# Substitutions in a minibinder against a Weissella DUF669 protein

The target was a DUF669 domain-containing protein from Weissella.

Target sequence: MAYTHNKANGEGNRSIELAGSYNVRILETSEATYSQQGNPSMNLNYQVLDGSQAGRVISFDSFTDTQNSNWKIDRILNVINFPDGQSFQGEGLSGVVQALIGKTIRITTDWEQRTQGKNAGKWYPNVTDYAVYQQNNVSETFNDKPRPQENSAGQVTKANDDAFANYNNQKQQTTGTQPAQNQQQGFTTNQMYGSGQAASANAFPGGQPVDIPDDQLPF

Starting binder sequence: SRLATIERLKREAKTPAQMLKAILMLKGIISELEHQGDEYDDEEQKAMDQATALYAKLKVRYAAAQ

In silico complex, binder last:
């Protein structure tokens, strides 16, 4: 049997470096949960299928089933085109997660800044919209928005080991201004906090082994 | 608080149905902590450690009860 090289396979577990719209697959690492308030919830993880970011991931796209929040669940189900009124069996959202795993869609991403705790000021990928998979990938040239640079109180730019994010952020600042007041680039919040990048999906704890196989659970 | 929730789940997860719901709530706590970033304060680190430990324990107990 000949080995066929798959570049996307070599990018697994690495987060996207550019925000934009991506054709993705919903990964088997997606999971049903419950919120601390006891509401059914789920987290979806995605892998980019094509373009310059192929194989990289967007993680922890969160959904909760409450009156005010379940529209987001129905939005992604609409994109997949499940019939109106379809029921999904299982504990909480487990049936929804199982039905979504392996599906392909298009997601829109942007950078979102944390506002609380030790990660305040750090920027993470956030999913902002869902659409049908786009075979021609016409928006790939607009997937060019790098992670904004951390900005602390007093406008100090922190040294960052993520050379790609720093390079793109400085390049963008050179076309506008150097000061962090160019907040149009970080448009999810009006606050700036420290930065960091998880080695995998956005919000990975520093090497803690929390990923215990779930082969004994009914979802 | 997350620590209070974990202690409650430890006390209350007795039946298989209660264990399954607790497992999913613990996954929720772990996922929320992971999502916020990779640096934790002392209380968050304690919650991550306790949630992870109870999660592993309940998975074993739940599997044995099936």
């Amino acid at each position: 049997m000949a080995y066929t090289h798959n570049k996307a396979n070599g990018e697994g577990n690495r987060s996207i470096e550019l925000a934009g719209s991506y054709n993705v697959r919903i990964l088997e690492t997606s999971e049903a949960t419950y919120s601390q308030q006891g509401n059914p919830s789920m987290n979806l993880n995605y892998q980019v299928l094509d373009g310059s970011q192929a194989g990289r991931v967007i993680s922890f796209d969160s959904f909760t089933d409450t009156q005010n929040s379940n529209w987001k669940i129905d939005r992604i189900l609409n994109v997949i085109n499940f019939p109106d009124g379809q029921s999904f069996q299982g504990e909480g959202l487990s049936g929804v997660v199982q039905a979504l795993i392996g599906k392909t869609i298009r997601i829109t991403t942007d950078w979102e800044q944390r506002t609380q705790g030790k990660n305040a000021g750090k920027w993470y990928p956030n999913v902002t919209d869902y659409a049908v998979y786009q075979q021609n990938n016409v928006s790939e040239t607009f997937n060019d928005k790098p992670r904004p640079q951390e900005n602390s109180a007093g406008q100090v730019t922190k040294a960052n080991d993520d050379a790609f994010a720093n390079y793109n952020n400085q390049k963008q600042q050179t076309t506008g201004t150097q000061p962090a007041q160019n907040q149009q680039q970080g448009f999810t919040t009006n606050q700036m906090y420290g930065s960091g990048q998880a080695a995998s999906a956005n919000a990975f704890p520093g090497g803690q082994p929390v990923d215990i196989p779930d082969d004994q659970l009914p979802f | 608080s997350r620590l209070a929730t974990i202690e409650r789940l430890k006390r209350e997860a007795k039946t298989p149905a209660q264990m399954l719901k607790a497992i999913l709530m613990l996954k929720g706590i772990i996922s929320e902590l992971e999502h916020q970033g990779d640096e934790y304060d002392d209380e968050e680190q304690k919650a991550m450690d306790q949630a992870t430990a109870l999660y592993a324990k309940l998975k074993v107990r739940y599997a044995a009860a099936q």

Nothing was assayed; all structures and effects on binding are a model's predictions.

## The loop and the end of helix 2

Round 1 tried D38E in the binder's loop, where the aspartate formed a salt bridge with target K122. Predicted affinity was essentially unchanged, and the starting design remained the running best. Glutamate kept the bridge, suggesting that either acid could reach the lysine, although the pose shifted and polar contacts to target D214 and Q36 were lost.

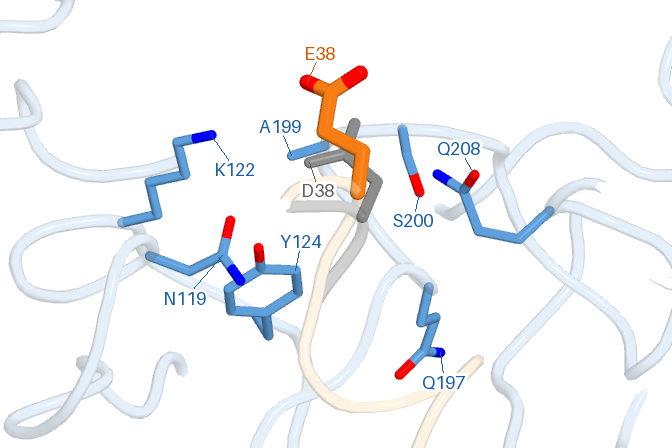
D38E near target N119, K122 and Y124, with the old side chain gray, the new one orange and target residues blue. These views use one predicted model apiece and draw its polar contacts as dashes; some don't hold up in repeat predictions, and the text doesn't count them.

In round 2, H35N replaced a helix 2 histidine that lay against target F60 and R114 and hydrogen-bonded to R114 through its backbone. The calculation had no clear preference, so histidine stayed. Asparagine gave up the packing against R114 but retained F60 and the backbone bond, which may have been enough here.

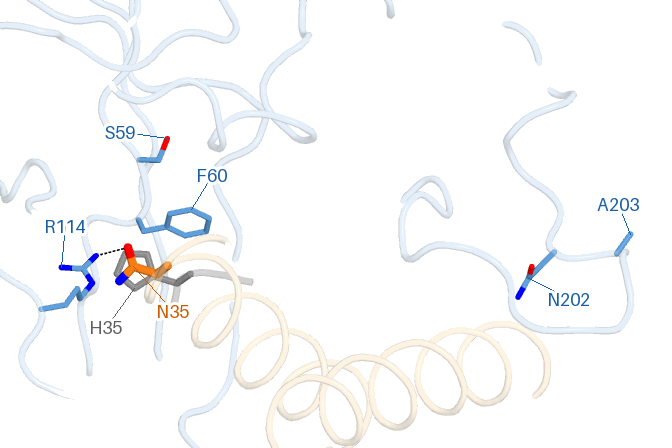
H35N with target S59, F60 and R114.

Round 3 made D41E, lengthening a loop aspartate that only grazed target K118. Predicted affinity fell. Glutamate made fuller contact with K118, but the binder moved and its E32 lost a hydrogen bond to target Q36. Since the charge was conserved, side-chain length may have mattered.

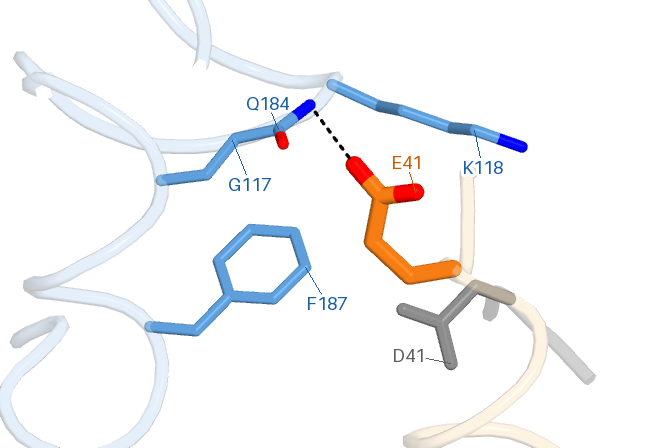
D41E with target G117 and K118.

## Along helices 2 and 3

Round 4 tested I23W in helix 2, at an isoleucine touching target L217. The calculation disfavored it. Tryptophan still met L217, but binder K59 lost its own contact with that leucine and the E32 bond to target Q36 disappeared. The bulky ring may have prevented the binder from settling as before.

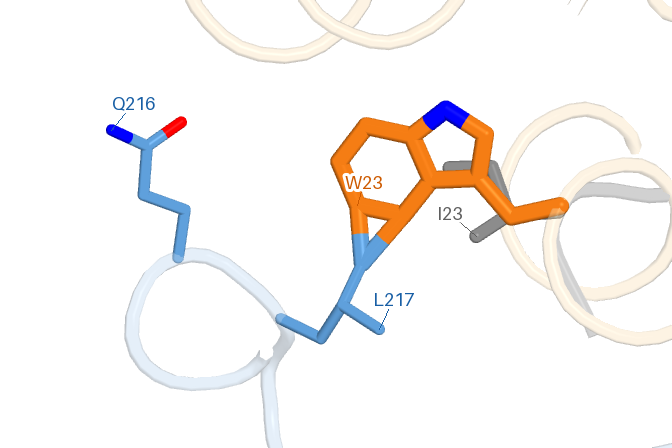
I23W with target Q216 and L217.

The substitution in round 5 was A63E, at a helix 3 alanine with no lasting target contact. Predicted affinity held about level, and the running best stood. Glutamate found no steady partner either, as might be expected outside the interface.

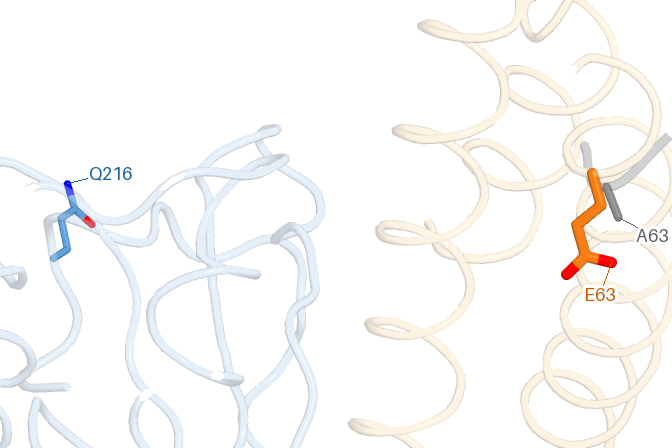
A63E near target Q216.

Round 6 introduced M25I in helix 2, where methionine rested against target Y34 and Q36. Predicted affinity rose, and this design became the running best. Isoleucine touched only Y34, and the shifted pose lost several interactions, including the salt bridge from binder K27 to target E31. The contacts did not explain the gain, though a shorter, less flexible hydrophobic group may have suited the tyrosine.

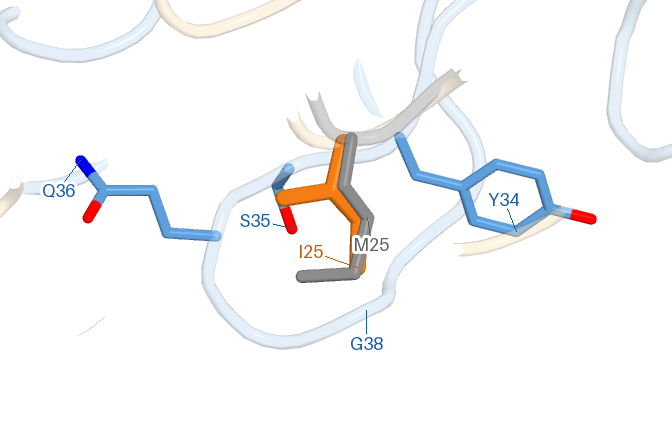
M25I with target Y34, S35 and Q36.

In round 7, E34K reversed the charge of a helix 2 glutamate that touched target F204 in the running best. The calculation was indifferent, and glutamate was kept. Lysine contacted F204 and P205; with no salt bridge formed by either residue, charge apparently mattered little.

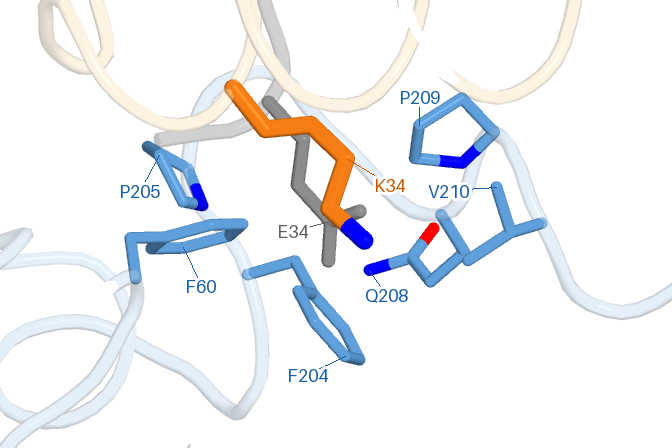
E34K with target F60, F204 and P205.

## Facing target R114 and K118

Round 8 returned to H35N, now alongside I25, with the histidine touching target F60 and bonding to R114 through its backbone. This time predicted affinity dropped. Asparagine preserved both interactions and added hydrogen bonds to the target backbone from Q191 to G194, while binder Y55 lost its bond to target D214. Additional contacts were no guarantee of improvement, and the difference from round 2 suggested that the effect depended on the surrounding sequence and pose.

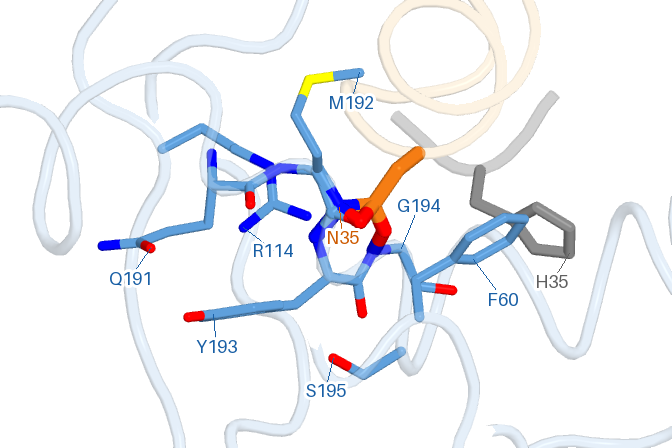
H35N with target F60, R114 and Q191 through S195.

Round 9 tried D41A, removing the loop carboxylate that lightly brushed target K118. It was strongly disfavored by the calculation. Alanine did touch K118, but the pose changed and binder K27 and Y55 both lost their links to target D214. Together with round 3, this suggested that aspartate helped shape the loop.

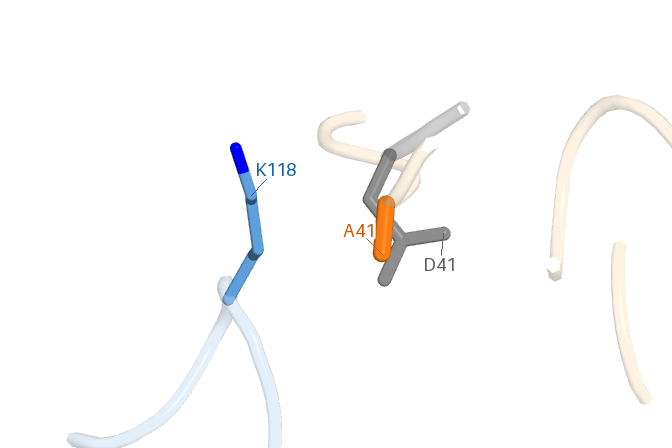
D41A beside target K118.

## Around target E91 and K118

Round 10 made L20K in helix 2, where leucine sat against target E91, P218 and F219. The calculation favored it, and K20 joined I25 in the running best. Lysine kept contact with E91 and F219 and added a salt bridge to E91. Its hydrocarbon stem could probably do much of leucine's work while its charged tip complemented the acid. In the shifted pose, binder I23 also reached target F219, and binder H35 reached target Q178.

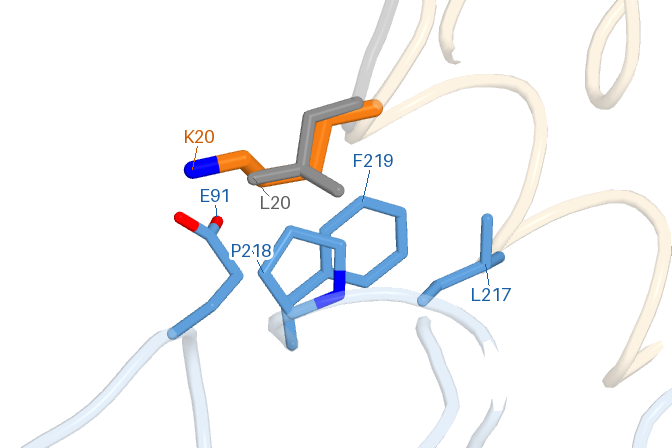
L20K with target E91, P218 and F219.

Round 11 tested D41K, with the loop aspartate now resting against target K118. Predicted affinity fell sharply. Lysine made no steady target contact, and the backbone bond from binder Q36 to target R114 was lost. Repulsion from K118 may have contributed, but charge alone could not account for this position, since glutamate had also been disfavored.

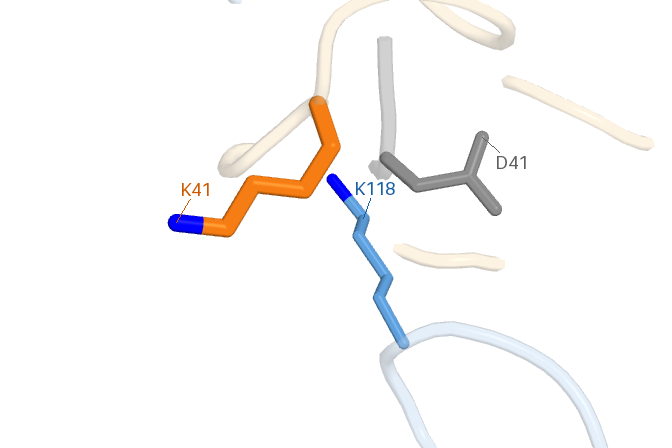
D41K beside target K118.

In round 12, K20N replaced the binder lysine that paired with target E91 and touched F219. A large fall in predicted affinity followed. Asparagine scarcely reached E91, and binder I23 and L24 also lost F219. Short and neutral, it presumably supplied neither the nonpolar surface of leucine and lysine nor the latter's charge.

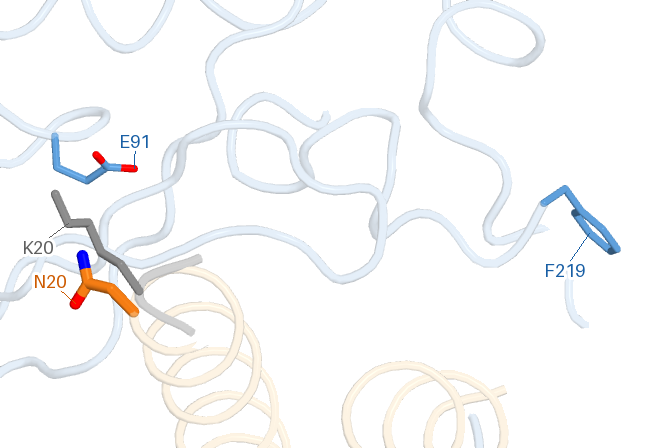
K20N with target E91 and F219.

## Near target Y34 and Q36

Round 13 brought R2N to helix 1, whose arginine made only glancing contact with target Q36. The calculation came out heavily against it. Asparagine gained a hydrogen bond to that glutamine and the pose shifted, but the contacts offered no explanation for so large a decline.

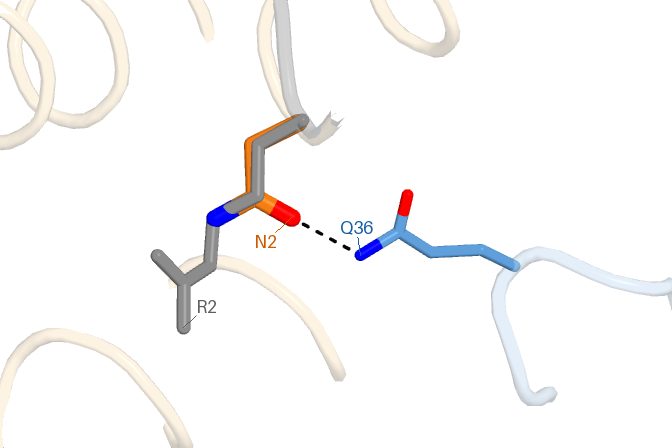
R2N near target Q36, with the old binder laid onto the new pose.

Round 14 tried K21H in helix 2, where lysine lay against target Y34 and G38. Predicted affinity went down. Histidine retained Y34 but not G38, and binder H35 lost target Q178. The shorter ring probably could not span the same surface as the lysine chain.

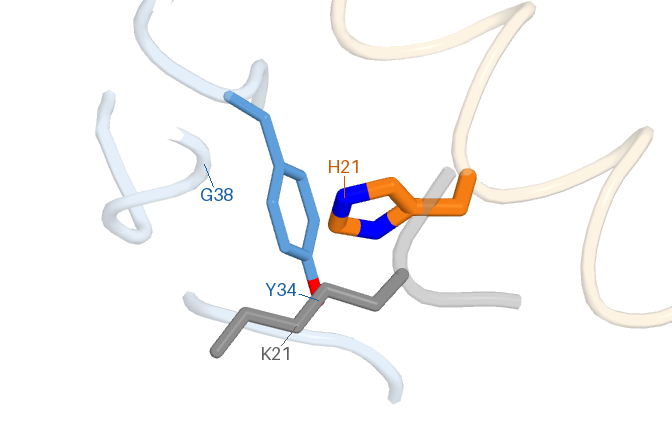
K21H with target Y34 and G38.

## The loop and the middle of helix 2

Round 15 repeated D38E on the design carrying K20 and I25, where the aspartate still paired with target K122. Again predicted affinity hardly moved, and aspartate stayed. Glutamate kept the salt bridge and added hydrogen bonds to target N119 and Y124, while binder H35 lost target Q178. The shared negative charge seemed more relevant than the extra bonds.

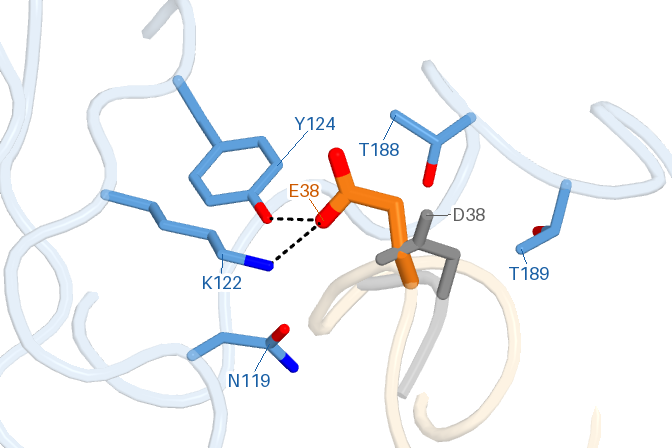
D38E with target N119, K122 and Y124, the old binder laid onto the new pose.

In round 16, I29R replaced a helix 2 isoleucine in contact with target Q36. The substitution was disfavored by the calculation. Arginine touched target S35 and Q36 and hydrogen-bonded to the backbone of Y34. These added contacts left the decline unexplained, although confining a long, charged side chain may have cost more than it returned.

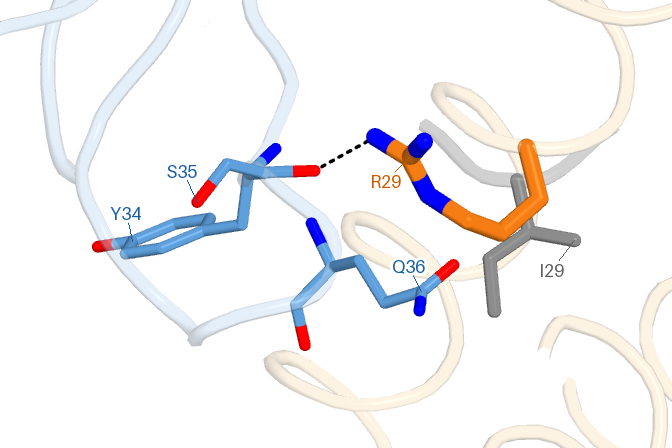
I29R with target Y34, S35 and Q36.

## The loop and helix 3

Round 17 tested Y40Q, at a loop tyrosine with only marginal contact to target K118. Predicted affinity stayed much the same, leaving the running best in place. Glutamine was equally peripheral, so the ring probably contributed little. Binder D38 gained contacts with target Y124, while binder H35 lost target Q178.

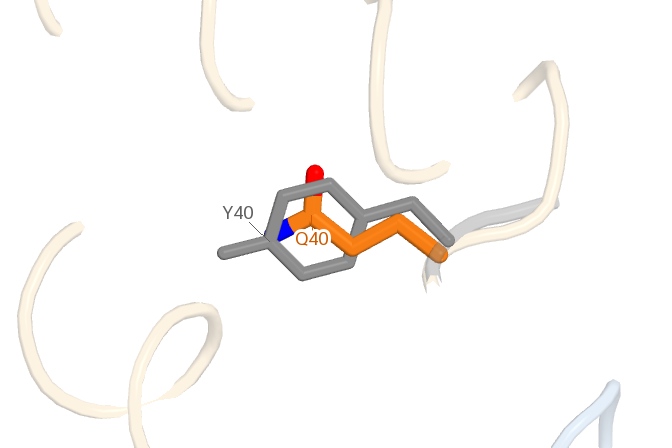
Y40Q, with the old binder laid onto the new pose and no target residue close enough to draw.

Round 18 made Y62M in helix 3, where tyrosine leaned against target P218 and F219. Predicted affinity dropped steeply. Methionine held no steady contact, and the salt bridge from binder K20 to target E91 broke as the pose shifted. A flat aromatic ring likely fitted proline and phenylalanine better than a flexible chain did, and may have steadied the neighboring contacts.

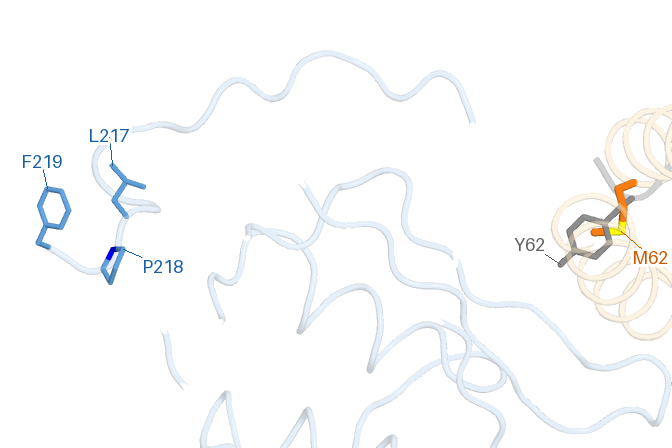
Y62M with target L217, P218 and F219.

## What this target wants from a binder

The best design overall came from round 10 and carried M25I and L20K. Its predicted affinity was far higher than that of the starting design, and its interface was modelled with confidence.

Final binder sequence: SRLATIERLKREAKTPAQMKKAILILKGIISELEHQGDEYDDEEQKAMDQATALYAKLKVRYAAAQ

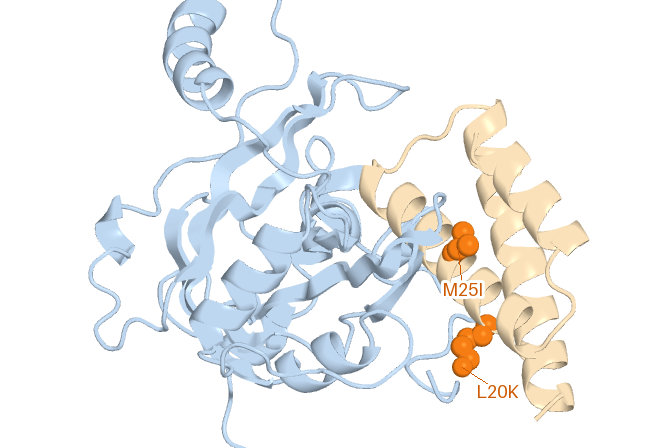
The final complex, with the target pale blue, the binder pale orange and the side chains that differ from the start as orange spheres.

The predictions favored close coverage of the target's C-terminal L217, P218 and F219, together with nearby E91. This meant a long, positive side chain at binder position 20, isoleucine rather than tryptophan at 23, and tyrosine rather than methionine at 62. Along the target's Y34 to G38 stretch, they favored lysine at binder position 21 and compact, hydrophobic isoleucines at 25 and 29. Binder L24 and S31 also contacted the target's E31 to Y34 strand, but were never varied.

Toward target F60 and R114, histidine was the safer predicted choice at binder position 35. In the loop, either acid served at 38 opposite target K122, whereas aspartate at 41 was preferred to every replacement tried. Binder positions 34, 40 and 63 each tolerated the one substitution tested.

The predictions argued against placing asparagine at binder position 20, excess bulk at 23 or arginine at 29. They also cautioned against treating light contact as freedom to substitute, as at binder R2 and D41, and against judging a design by its added hydrogen bonds alone.